# How a nanobody meets the acidic face of an LprI-type protein

The surface to picture is a face of packed helices, rich in aspartate and so strongly negative, with a patch of greasy and polar residues to one side and a loop at its edge. It belongs to the target, the lysozyme inhibitor LprI N-terminal domain-containing protein from Methylobacterium, shown here perhaps as a single domain. The binder is a nanobody, which reaches this face with its three variable loops, CDR1, CDR2 and CDR3. Structures and outcomes alike come from a structure prediction model, not from measurement, and real binding may differ.

Target sequence: MSAATRRAALGAILAAPLASVPAEAIVPAPGQSDLAHACEWASDHWHSISPRCRAENWDDDKLDAEMDLYDEVFERALAEPSATLADLKAKARLCLTDFEAHAFPFRNPEDNSEPDDGTKMVLMVLREVIKLCA

Starting binder sequence: QVQLAETGGGLVQPGGARTLSCAASESSVRFFTMGWYRQAPGKPRELVAEIGIYGNTKYGDSLKGRFTISRDNAANTVNLQMNNLAPEDTALYYCNARLRDRGEKSDYWGQGTQVTVSS

Numbering runs sequentially along each chain. In the starting model, the binder's R98, R100, R102 and K105 form salt bridges with aspartates of the target: D60, D64, D68, D71 and D98. The binder's Y54 covers the target's I49, S50, C53, R54, L63 and M67. Its N56 sits by the target's N57 and W58, while S27, F32 and L99 touch the target's F106. This design is the first running best.

## The N57 edge and the aspartate helices

What happens if CDR1 takes T33K while CDR2 takes N56L? The pair is predicted to be very harmful, and the running best stays. T33 hydrogen-bonds to the target's D60, and N56 packs on C53 and N57 while its side chain hydrogen-bonds to the backbone of W58. With both substitutions the model finds no pose it trusts. One likely reason is that leucine puts a greasy side chain where a polar one sat, though the pair cannot be separated.

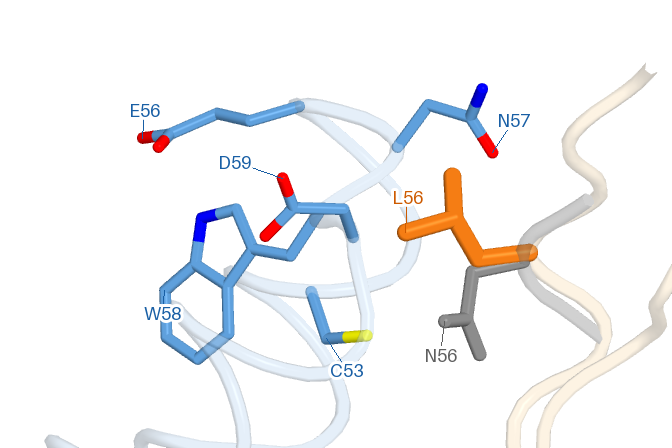
N56L beside the target's C53, N57 and W58, laid onto the earlier pose, with the old side chain gray, the new one orange and the target's residues blue. Only one of the repeated predictions is pictured each time, with dashes for its possible hydrogen bonds; a bond that most other predictions lack is treated as absent in the text.

And if CDR3 changes at two charged positions, R100P and K105H? This variant badly underperforms in silico, so it is set aside. R100 bridges D64, D68 and D71 and packs on M67; K105 bridges D60 and D64. Proline has no charge to offer those aspartates, which probably matters, but the placement is lost for the whole variant and the blame stays shared.

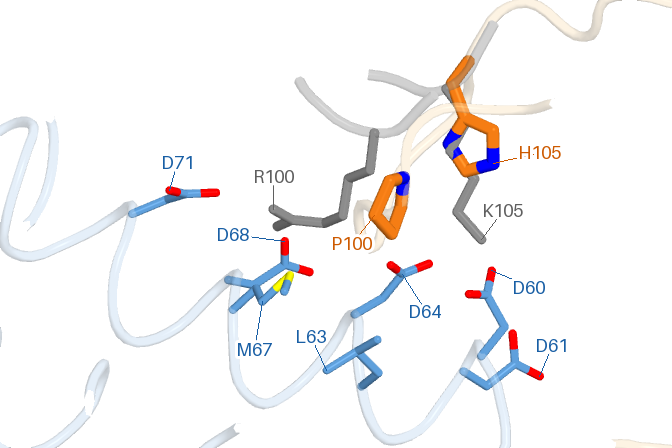
R100P and K105H near the target's D60, D64, D68 and D71, laid onto the earlier pose.

Can all three loops change at once, with S27E, N56I and G103R? The prediction is again very harmful, and the running best is unchanged. S27 packs on F106, N56 holds its place by N57 and W58, and G103 only grazes D68 and D71. No reliable placement emerges for the variant. Isoleucine cannot hydrogen-bond through its side chain as asparagine does, and E27 adds negative charge to a binder facing a negative surface; either may contribute.

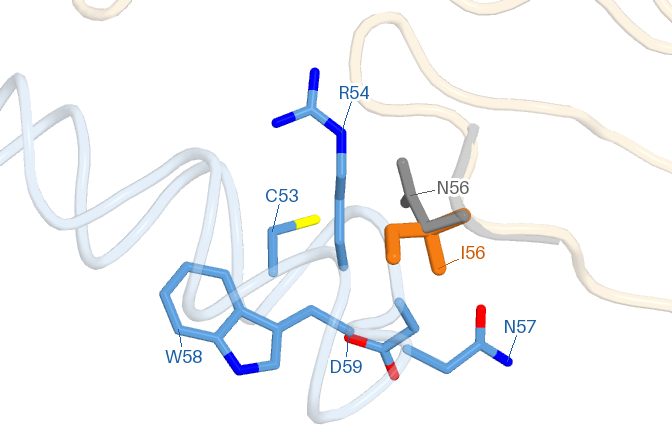
N56I beside the target's C53, N57 and W58, laid onto the earlier pose.

## From the Y54 patch to F106

How does the interface take Y54L in CDR2 together with L99D in CDR3? Very poorly, by prediction, and the running best holds. Y54 spreads over I49, S50, C53, R54, L63 and M67, and L99 packs on F106. The model no longer settles on a binding pose. Leucine is smaller than tyrosine and lacks its ring, so it would probably cover less of that patch, but L99D changes too.

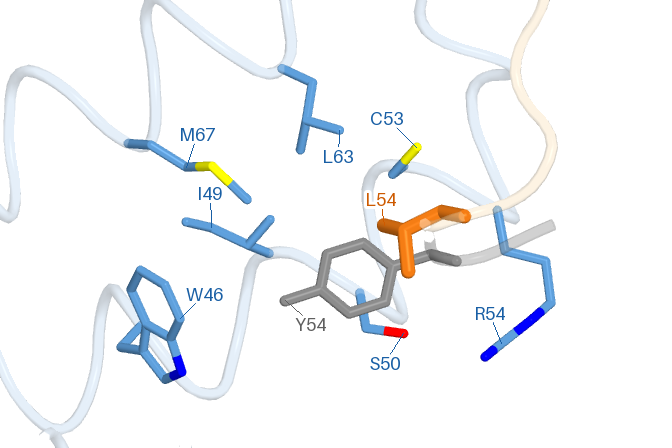
Y54L among the target's I49, S50, C53, L63 and M67.

What does N56Q do alone? It is predicted to be harmless, about level with the running best, which is kept. Q56 still packs on C53 and N57 but gives up the hydrogen bond to the W58 backbone. Glutamine is also polar, which may be why the longer side chain is tolerated.

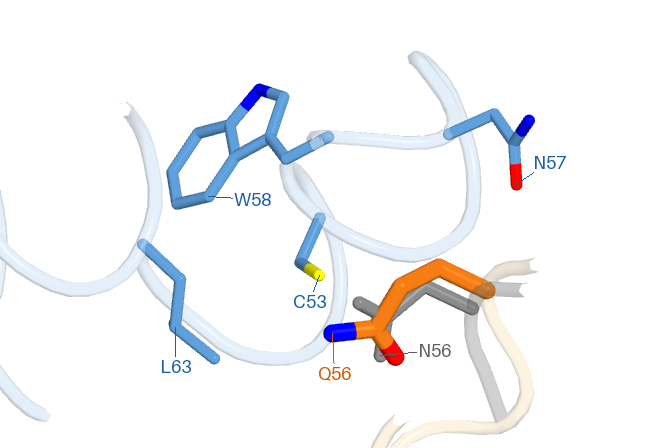
N56Q beside the target's C53, N57 and W58.

What if S27I, I53H and Y54L arrive together? The trio falls far behind in silico, and the running best remains. S27 touches F106, I53 only brushes L63 and M67, and Y54 makes its broad contact. All of this becomes uncertain in the variant. The loss of tyrosine's ring is again a plausible cost, though the trio does not isolate it.

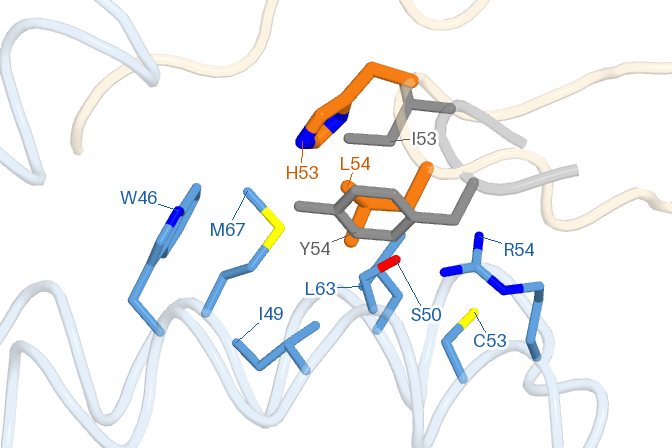
Y54L and I53H near the target's I49, C53, L63 and M67.

And what of E50N in CDR2 with L99E in CDR3? This variant outperforms the running best in silico and replaces it. E50 had only grazed D60, and N50 has no steady contact; E99 lets go of F106. Elsewhere, K58 gains a salt bridge with D59, while K105 loses the one with D60 and Y54 loses M67. Removing E50's negative charge near D60 may ease repulsion, but neither substitution can claim the gain alone.

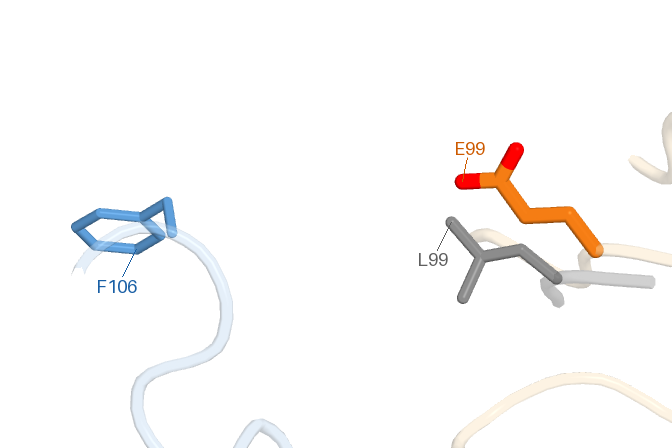
L99E near the target's F106.

## The loop from F104 to E110

With S27 now resting on the target's E110, what does S27Y do by itself? It is predicted to be harmful, so the running best stays. Y27 leaves E110 and packs on R107, while Y54 regains M67. The contacts do not explain the loss; tyrosine's extra bulk may fit poorly here.

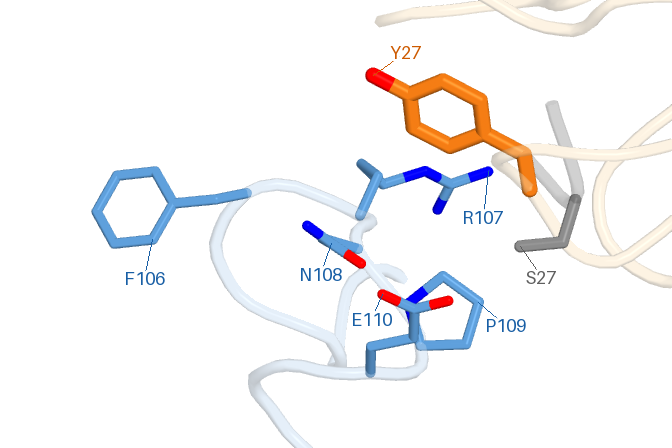
S27Y near the target's F106, R107 and E110.

Does R30F in CDR1, joined by D101N in CDR3, fare differently? It underperforms in silico and is not carried forward. R30 packs on P109; F30 turns to F104, R107 and N108. Position 101 has no steady contact before or after. F31 gains F104, but S27 loses E110 and K58 loses its salt bridge with D59. These exchanges do not settle the cause.

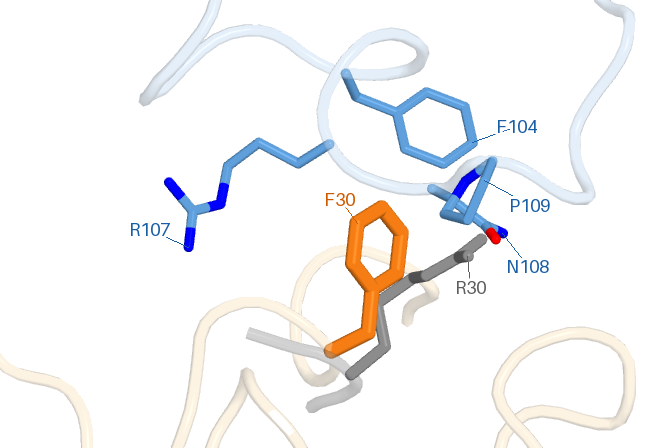
R30F near the target's F104, R107, N108 and P109.

What follows from S27K and R102H together? The pair is predicted to be harmful, and the running best stands. R102 had bridged D71 and D98 and packed on F74. H102 keeps F74, adds H102 of the target, and has only a hydrogen bond to D98. K27 exchanges E110 for a backbone-to-backbone hydrogen bond with R107. Histidine usually carries less positive charge than arginine, which may weaken the hold on the aspartates, though S27K could share the cost.

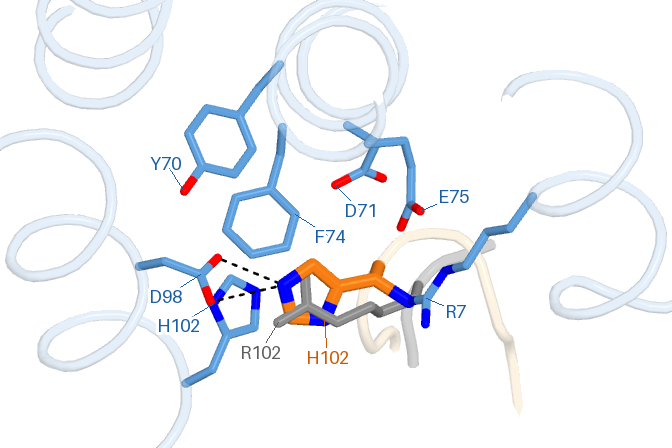
R102H near the target's D71, F74, D98 and H102.

What about V29S, a single CDR1 substitution? It outperforms in silico and becomes the running best. V29 had no steady contact; S29 barely reaches N108. The larger changes are nearby: F32 now packs on D60, L63 and D64, while S27 loses E110 and T33 loses its hydrogen bond to D60. Serine's polarity may suit this exposed edge better than valine's greasy side chain.

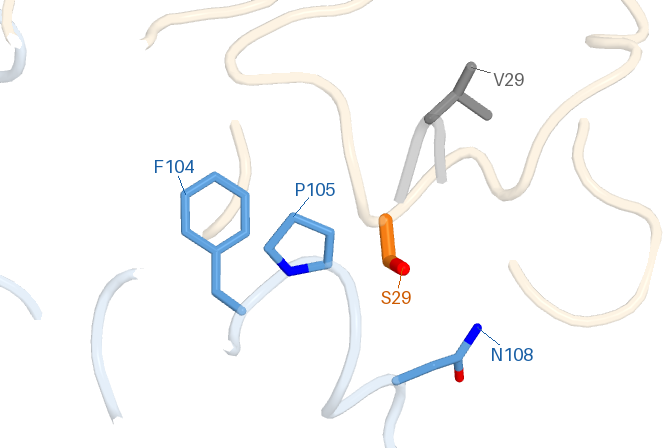
V29S near the target's F104, P105 and N108, with the old binder laid onto the new pose.

## CDR1, CDR2 and the charged helices

Now suppose S29V, G55S and R100V are combined. The result is predicted to be very harmful, and the running best is untouched. S29 and G55 make only marginal contacts, with N108 and N57, whereas R100 bridges D64, D68 and D71. No dependable pose survives. Valine cannot supply arginine's charge, a likely reason, although three positions change together.

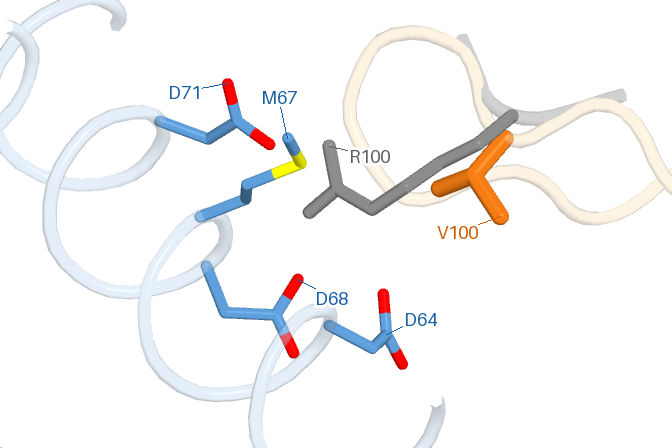
R100V near the target's D64, M67, D68 and D71, laid onto the earlier pose.

How do S29Y, T57Y and K58R behave as a set? They underperform in silico, and the running best is kept. Y29 packs on R107 and N108. Y57 keeps the backbone hydrogen bond to N57 and packs on it too. R58, however, only skims D59, where K58 had packed on it and bridged D60 and D61. T33 and R98 gain bonds to D60, so the contacts pull both ways and leave the cause open.

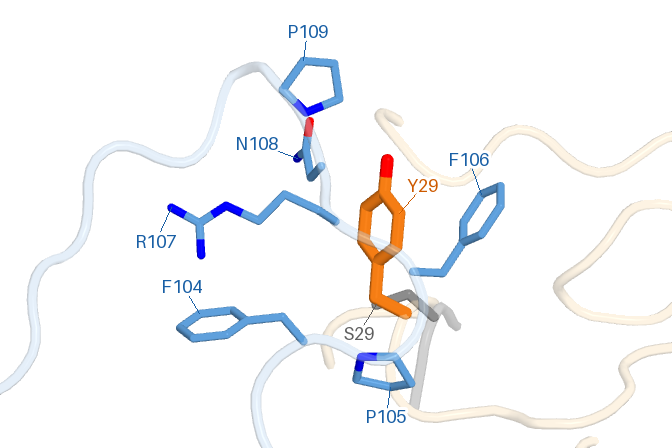
S29Y near the target's F106, R107, N108 and P109.

What does K105H do without a partner? It is predicted to be harmless, and with no gain the running best stays. K105's salt bridge with D64 becomes a hydrogen bond from H105 to the same residue. Histidine's polarity probably suffices to keep that link.

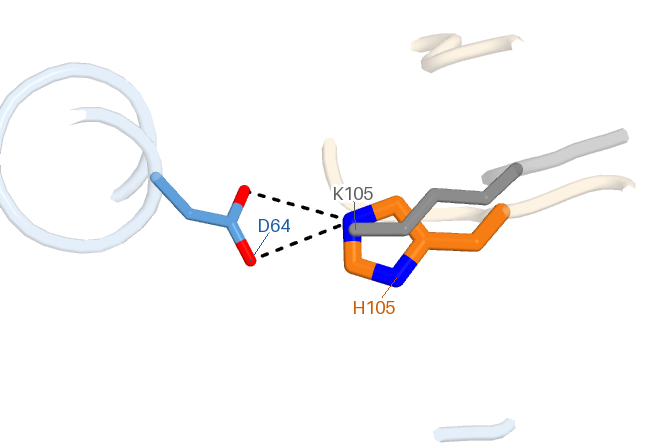
K105H near the target's D64.

Can CDR1 absorb S29Y, F32L and T33S at once? This variant is predicted to perform about level with the running best, so it is not adopted. Y29 packs on R107, N108 and P109. L32 keeps L63 and M67 but drops D60 and D64, and S33 hydrogen-bonds to D60. N50 and R98 also gain bonds to D60, while K58 loses D59, D60 and D61. Gains and losses may roughly cancel.

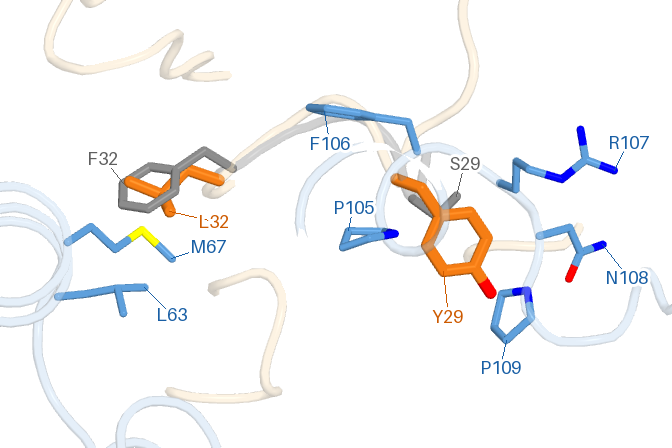
F32L and S29Y near the target's L63, M67, R107 and P109.

What if R30F returns, now with T33S and S106T? This variant outperforms in silico and becomes the running best. F30 packs on R107 and P109, where R30 had no steady contact. S33, N50 and R98 all bond to D60, and K58 again lets go of its aspartates. Position 106 touches nothing in either version. The added aromatic contact may help, but the three substitutions come as a set.

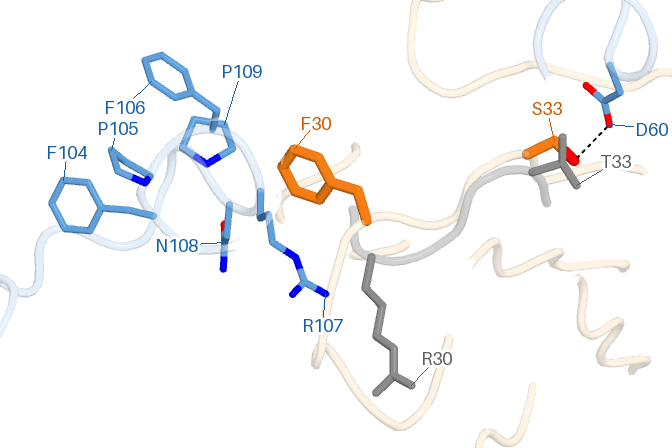
R30F and T33S near the target's D60, F104, R107 and P109.

And how do F32R and N56S do together? They are predicted to be harmful, and the running best is retained. F32 had packed on D60, L63, D64 and M67; R32 touches only D64, with a salt bridge. S56 keeps N57 and the hydrogen bond to the W58 backbone but loses its packing on C53 and W58. K105 shifts its salt bridge from D64 to D68. Arginine is less greasy than phenylalanine, so it may suit L63 and M67 less well, though N56S may also cost something.

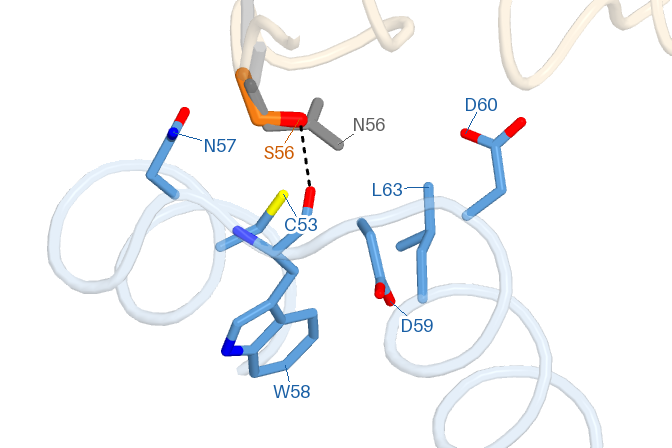
N56S near the target's C53, N57 and W58.

The overall best is therefore the variant with R30F, T33S and S106T, built on E50N, L99E and V29S. It is predicted to be far better than the starting design, with a confidently modelled interface.

Final binder sequence: QVQLAETGGGLVQPGGARTLSCAASESSSFFFSMGWYRQAPGKPRELVANIGIYGNTKYGDSLKGRFTISRDNAANTVNLQMNNLAPEDTALYYCNARERDRGEKTDYWGQGTQVTVSS

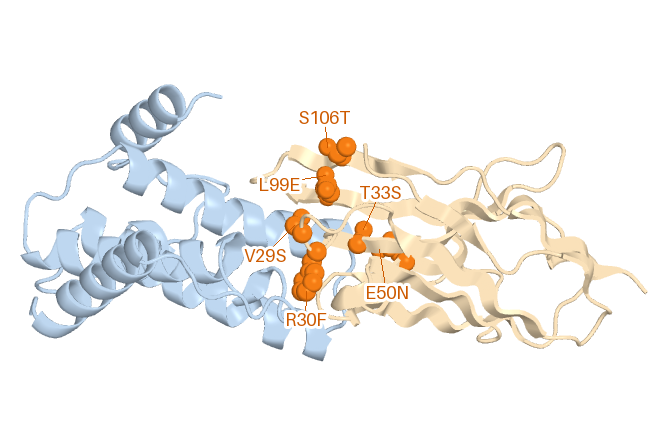
The whole final complex, with the target pale blue, the binder pale orange and the side chains that differ from the start as orange spheres.

## What this target wants from a binder

The predictions favor positive charge in CDR3 against the aspartate helices. R100 is central: both variants that replace it with an uncharged residue fail badly, though always with companions. R102 bridges D71 and D98, and histidine there appears only in a harmful pair. R98 bridges D60 but is never tested. Position 105 is more forgiving, since histidine alone is harmless.

In CDR2, the predictions favor keeping the broad aromatic Y54; leucine appears there only in failing combinations. Position 56 seems to want a polar side chain: glutamine is harmless, while leucine and isoleucine occur only in very harmful variants. Asparagine at position 50 belongs to a helpful pair and later bonds to D60.

In CDR1, position 32 favors a greasy side chain over L63 and M67. Leucine is tolerated in one combination, whereas arginine appears in a harmful one. Small, polar S33 suits D60, and S29 is favored over valine. Position 27 is best left small, as tyrosine alone is harmful. F30 depends on its context, having appeared in both a harmful and a helpful variant.

What to avoid, then, is giving up charge at R100, trading away the ring of Y54, or placing a greasy side chain at position 56.